A valine lies in the last strand of CopZ, a copper resistance protein from Streptococcus, in a largely nonpolar stretch that follows a lysine. This protein was the target for a nanobody, modified in rounds that were each compared with the best design so far, the baseline. Every structure and every effect on binding described here was computed, not measured.

Target sequence: MQQEIQLAGLSCQNCAHHVEVAFSKLPKVAQVTVNLEDSVAHVDTKEAYSQDQYQEALGPLPYKVVGLAGGK

Starting nanobody, numbered sequentially along the chain: QVQLQESGGGLVQAGGSLRLSCAASGRTDSIEYIGWFRQAPGKEREFVATVFWSNSEVVYADFVKGRFTLSRDNAKNMVYLQMNSLKPEDTAVYYCGANTRFRSFDKAEKYSYWGQGTQVTVSS

Round 1 made the substitution Phe105Gln in the nanobody's CDR3. The starting design had no reliable pose, so the phenylalanine had no assignable partners. The result was a predicted loss. The variant could not be placed either, leaving the cause unknown.

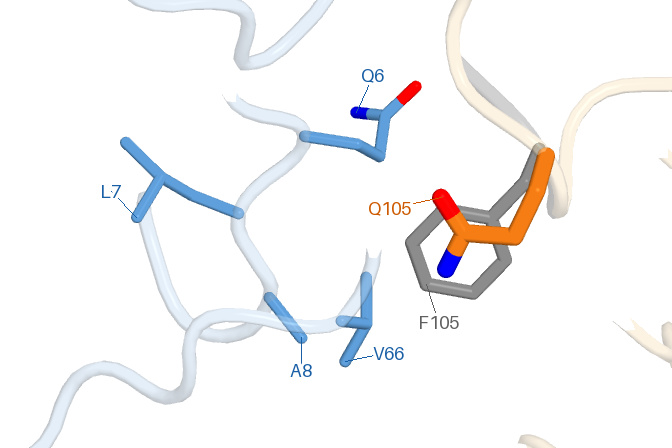
Phe105Gln near target Gln6, Leu7, Ala8 and Val66, with the old side chain gray, the new one orange and target residues blue. These views use one predicted model apiece and draw its polar contacts as dashes; the text goes by what most predictions agree on, which may be fewer bonds.

Round 2 tried Asn55Ile in CDR2, where contacts were likewise undefined. Predicted binding was essentially unchanged, and this exchange of an amide for a branched hydrocarbon left the pose unresolved.

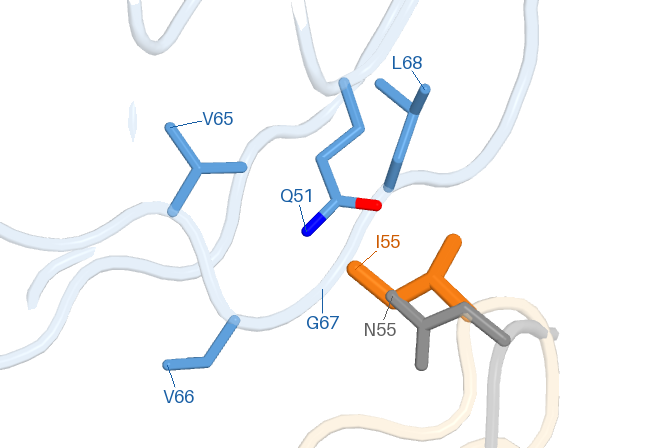
Asn55Ile with target Gln51 and Val65 to Leu68.

Round 3 combined Phe52Leu/Arg103Lys, in CDR2 and CDR3, at two more positions without known partners. A predicted loss followed. Both substitutions were chemically conservative, and with no dependable pose neither could be blamed.

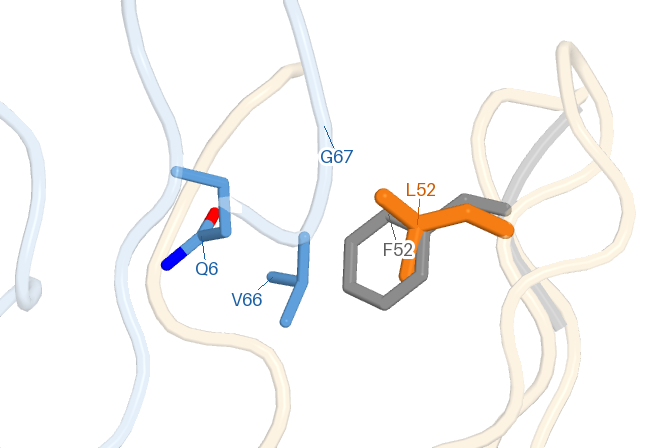
Phe52Leu with target Gln6, Val66 and Gly67.

In round 4, Val59Tyr/Phe102Val added a ring to CDR2 and removed one from CDR3, still without contacts to go by. The pair gave a predicted loss. No credible complex emerged to explain it, and the starting design remained the baseline.

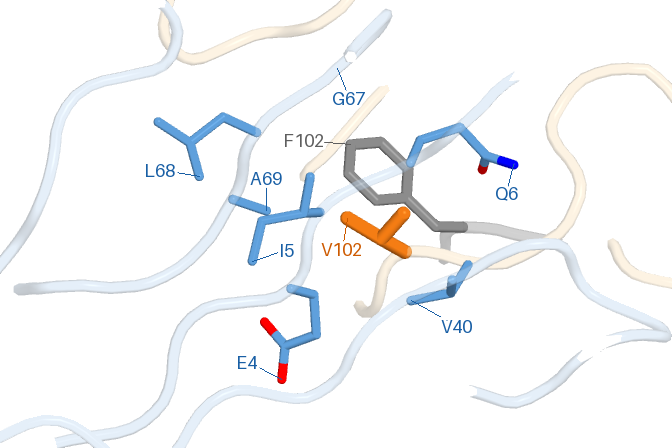
Phe102Val with target Glu4 to Gln6, Val40 and Gly67 to Ala69.

Round 5 introduced Glu32Gln/Glu57Tyr, replacing two acidic residues of undefined role in CDR1 and CDR2. This brought a large predicted gain, and the variant became the baseline. A pose now emerged in which Tyr57 rested on target Lys64 and Val66, while Gln32 made no lasting contact. A tyrosine ring can cover both a valine and the hydrocarbon stem of a lysine, which may explain the gain, although the removal of negative charge could also have contributed.

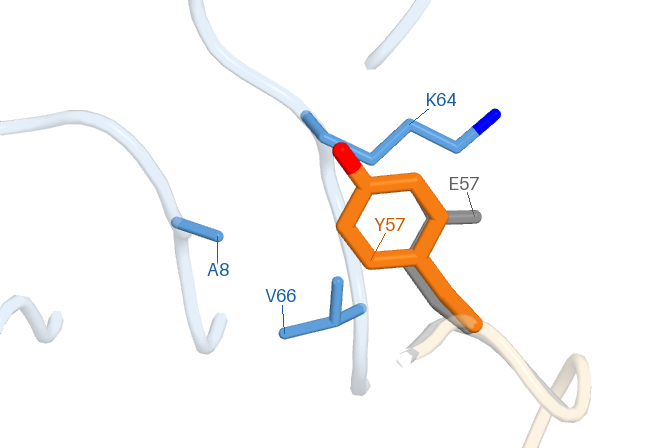
Glu57Tyr with target Ala8, Lys64 and Val66, the old binder superposed on the new pose.

Round 6 tested Tyr57Glu/Phe102Leu/Ser104Ala. Besides the tyrosine's contacts, it affected those of Phe102, which spanned target Glu4, Gln6, Gly67, Leu68 and Ala69, and of Ser104, which hydrogen-bonded to target Asp38 and the backbone of Glu37. The outcome was a predicted loss. Glu57 formed a salt bridge with Lys64 and still touched Val66, but Leu102 no longer reached Gly67 or Leu68, and Ala104 kept only the backbone hydrogen bond to Asp38, along with some packing. Binder Asn55 also took over from Ser54 in bonding to target Gln51. An exposed salt bridge may have been poor compensation for two rings, though the effects could not be separated.

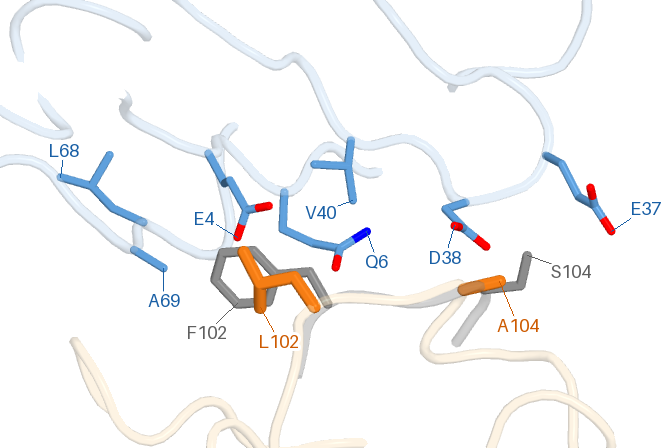
Phe102Leu and Ser104Ala with target Glu4, Gln6, Glu37, Asp38, Val40, Leu68 and Ala69.

Round 7 returned to Asn55Ile, now in a baseline where the asparagine hydrogen-bonded to the backbone of target Val65. Here it produced a predicted loss. Isoleucine leaned against Val66, but its side chain could not make the bond. The polar contact was probably worth more than the added packing, a difference that may have been hidden in round 2 by the lack of a settled pose.

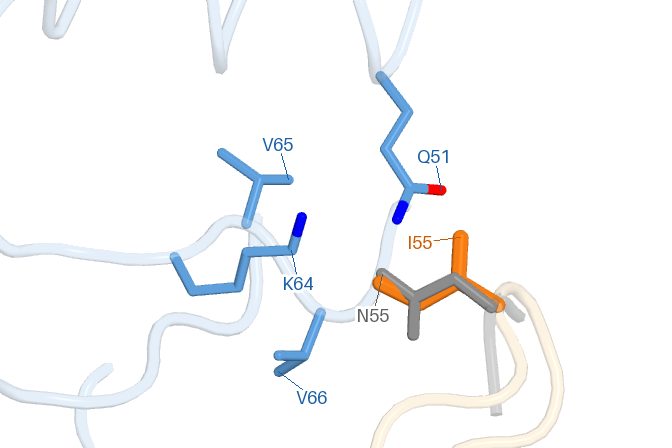
Asn55Ile with target Gln51 and Lys64 to Val66.

Round 8 made Gln32Asn/Phe102Ile/Phe105Tyr. Gln32 had no regular partner, Phe102 lay across the target's strands, and Phe105 touched target Ala8. Together they gave a predicted loss. Asn32 stayed free and Tyr105 kept Ala8, while Ile102 picked up target Val40 but gave up Gly67. Binder Lys110 also lost its salt bridge to target Glu37. Either the missing flat ring or the broken ion pair could have been responsible.

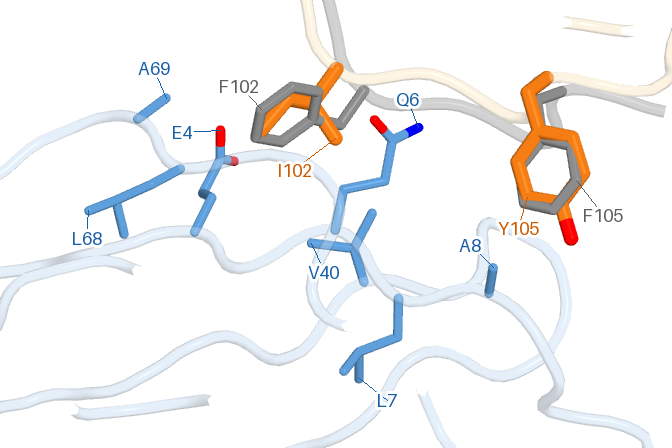
Phe102Ile and Phe105Tyr with target Glu4, Gln6 to Ala8, Val40, Leu68 and Ala69.

Round 9 made the single substitution Ser54Leu in CDR2, where serine hydrogen-bonded to target Gln51 and the backbone of Val66. A predicted gain made this the new baseline. Leucine gave up both bonds and nestled against Gln51, Val66 and Gly67, between a helix and a strand. Burying nonpolar surface there apparently outweighed hydrogen bonds that water could equally supply.

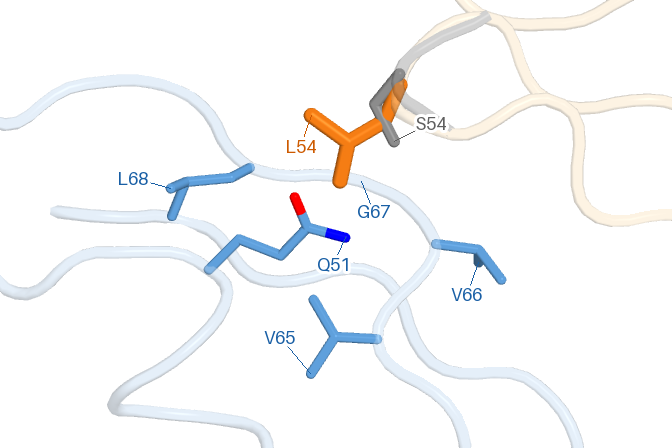
Ser54Leu with target Gln51 and Val65 to Leu68.

Round 10 applied Phe52Val/Leu54Trp/Phe102Val. Phe52 had rested on target Val66, Leu54 beside it, and Phe102 on its broad patch, which now included Val40. The predicted loss was large, and the complex could no longer be placed reliably. Two valines may have left gaps, or tryptophan may have crowded the leucine's niche.

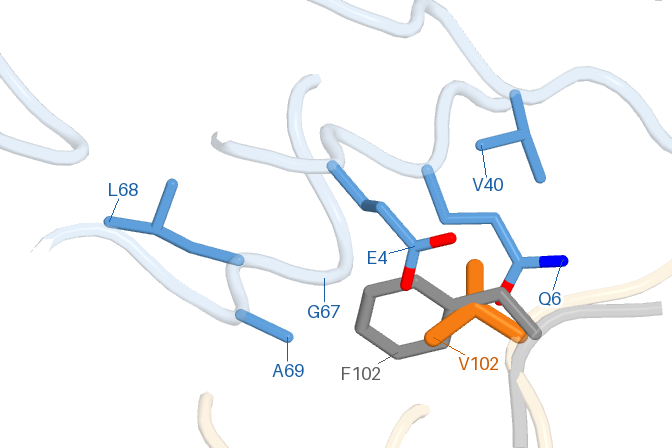
Phe102Val with target Glu4, Gln6, Val40 and Gly67 to Ala69, the variant superposed on the earlier pose.

Round 11 tried Leu54Ile/Phe102Ser/Arg103Asn, altering two of the same packing residues and an arginine whose backbone hydrogen-bonded to target Gln6. A large predicted loss resulted, again without a trustworthy pose. Serine's inability to cover the phenylalanine's patch was a plausible cause, though not an isolated one.

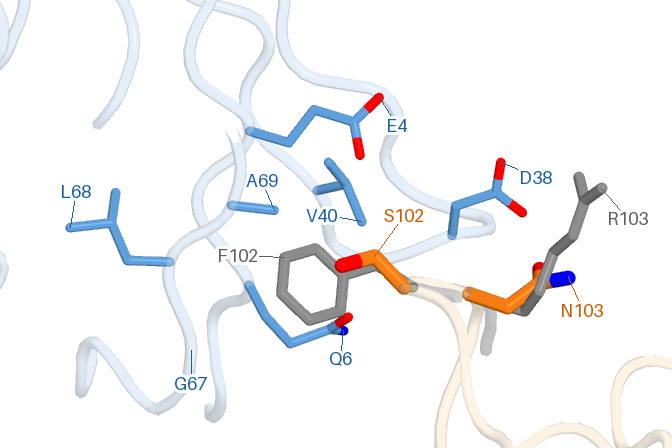
Phe102Ser and Arg103Asn with target Glu4, Gln6, Asp38, Val40 and Gly67 to Ala69.

In round 12, Asn55Arg/Arg103Asn/Lys110Arg replaced the residues that bonded to the target's Val65 backbone, Gln6 and Glu37, respectively. The set incurred a large predicted loss. Asn103 and Arg110 preserved their predecessors' contacts, whereas Arg55 left Val65 for a hydrogen bond to target Gln51 and a salt bridge to target Asp52. Binder Ser104 lost its backbone bond to target Asp38. As in round 7, the loss of the Val65 bond may have mattered, and a new ion pair did not rescue the design.

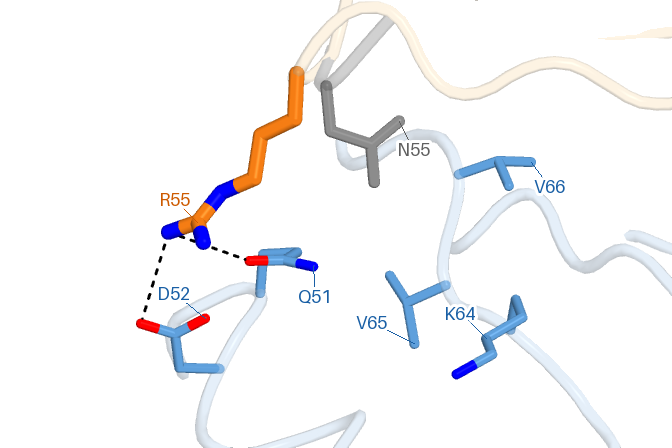
Asn55Arg with target Gln51, Asp52 and Lys64 to Val66.

Round 13 combined Tyr33Asn/Ser56Asp/Ser104Ala. Tyr33 only grazed target Gln6, Ser56 had no persistent partner, and Ser104 bonded to target Glu37 and Asp38. The combination yielded a predicted gain and was carried forward. Neither Asn33 nor Asp56 engaged the target steadily, Ala104 retained just the backbone bond to Asp38, and binder Asn55 acquired a hydrogen bond to target Gln51. That bond may have helped, but the contacts did not clearly explain the gain. The serine's hydroxyl appeared dispensable, suggesting that the loss in round 6 arose elsewhere.

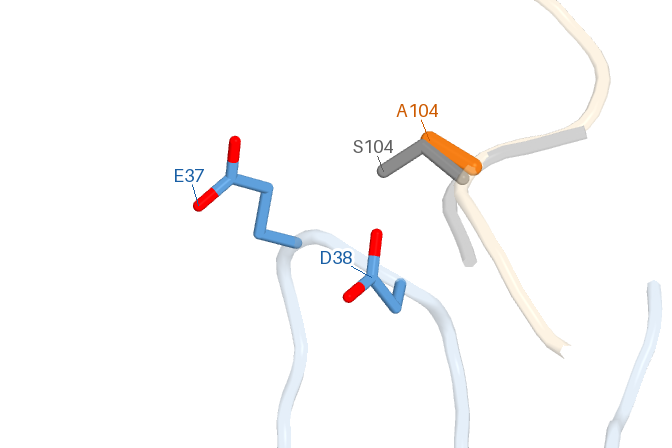
Ser104Ala with target Glu37 and Asp38.

Round 14 tested Phe52Met alone, at a position that sat against target Val66. The change registered as a predicted loss. Methionine kept that contact and binder Phe105 reached target Gln6, but Asn55 lost its bond to target Gln51. The rigid ring may have both covered the valine and braced CDR2 better than a flexible chain.

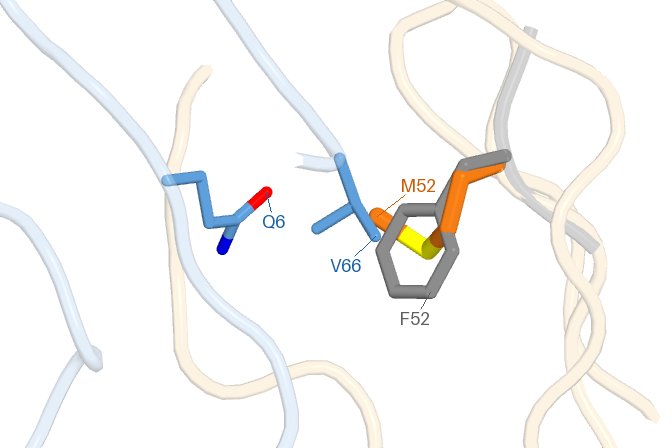
Phe52Met with target Gln6 and Val66.

Round 15 made Phe52Leu/Asn55Phe/Ala104Asn, replacing the ring on target Val66, the amide bonded to target Gln51 and Val65, and the alanine beside target Asp38. There was a large predicted loss, and no dependable pose survived. The result agreed with the separate costs of replacing Phe52 and Asn55, while the asparagine's share at position 104 was unknown.

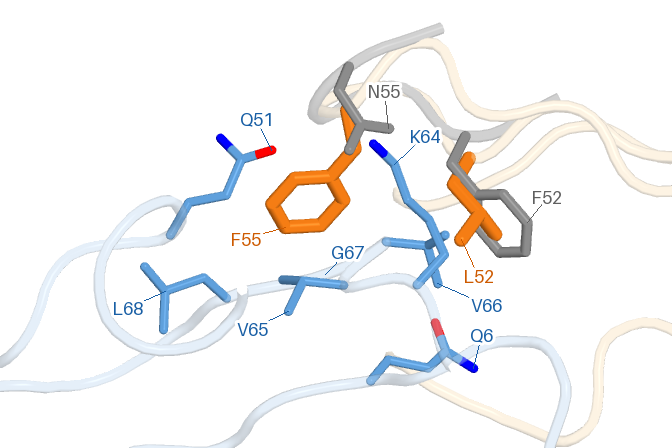
Asn55Phe and Phe52Leu with target Gln6, Gln51 and Lys64 to Leu68, the variant superposed on the earlier pose.

Round 16 introduced Phe52Asp/Phe102Tyr, changing the rings on target Val66 and on the patch around target Gly67. This led to a large predicted loss and an unresolved pose. A carboxylate against valine would probably be costly to strip of water, so the tyrosine could not be judged separately.

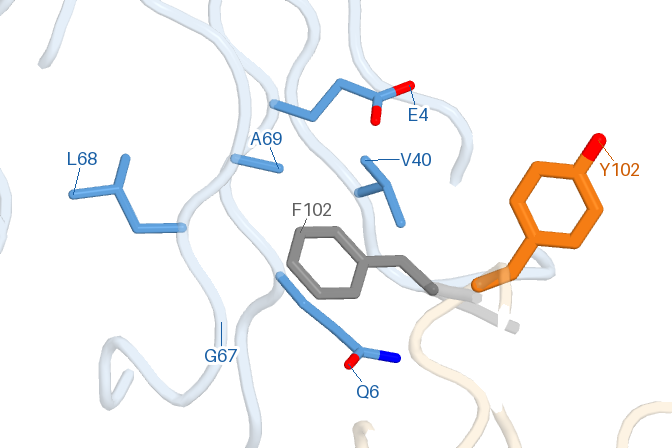
Phe102Tyr with target Glu4, Gln6, Val40 and Gly67 to Ala69, the variant superposed on the earlier pose.

The best design was that of round 13, carrying Glu32Gln/Tyr33Asn/Ser54Leu/Ser56Asp/Glu57Tyr/Ser104Ala. It had a confidently modelled interface and a large predicted gain over the start.

Final nanobody: QVQLQESGGGLVQAGGSLRLSCAASGRTDSIQNIGWFRQAPGKEREFVATVFWLNDYVVYADFVKGRFTLSRDNAKNMVYLQMNSLKPEDTAVYYCGANTRFRAFDKAEKYSYWGQGTQVTVSS

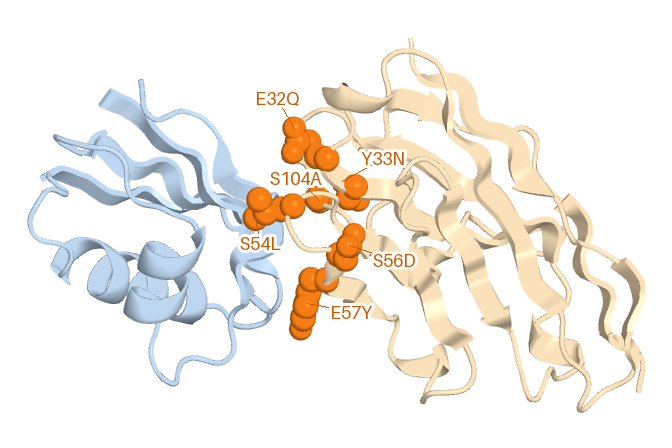
The whole final complex, with the target pale blue, the binder pale orange and side chains that differ from the start as orange spheres.

For this target, the predictions favored surrounding its Val66 with hydrophobic CDR2 side chains: a phenylalanine at 52, a leucine at 54 and a tyrosine at 57, which also reached target Ala8 and Lys64. Among them, position 55 suited a short amide able to bond to target Gln51 and the Val65 backbone. Single substitutions supported the choices at 52, 54 and 55.

In CDR3, the predictions favored Phe102 across target Glu4, Gln6, Val40 and Gly67 to Ala69. Every variant that replaced it fared worse, although each carried other changes. Binder Phe105 covered target Ala8 and Lys110 paired with target Glu37, while positions 103 and 104 bonded through their backbones to target Gln6 and Asp38, with alanine sufficient at 104. The computed results argued against removing the interface rings, putting hydrophobic or long side chains at 55, and trading close packing or backbone hydrogen bonds for new surface salt bridges.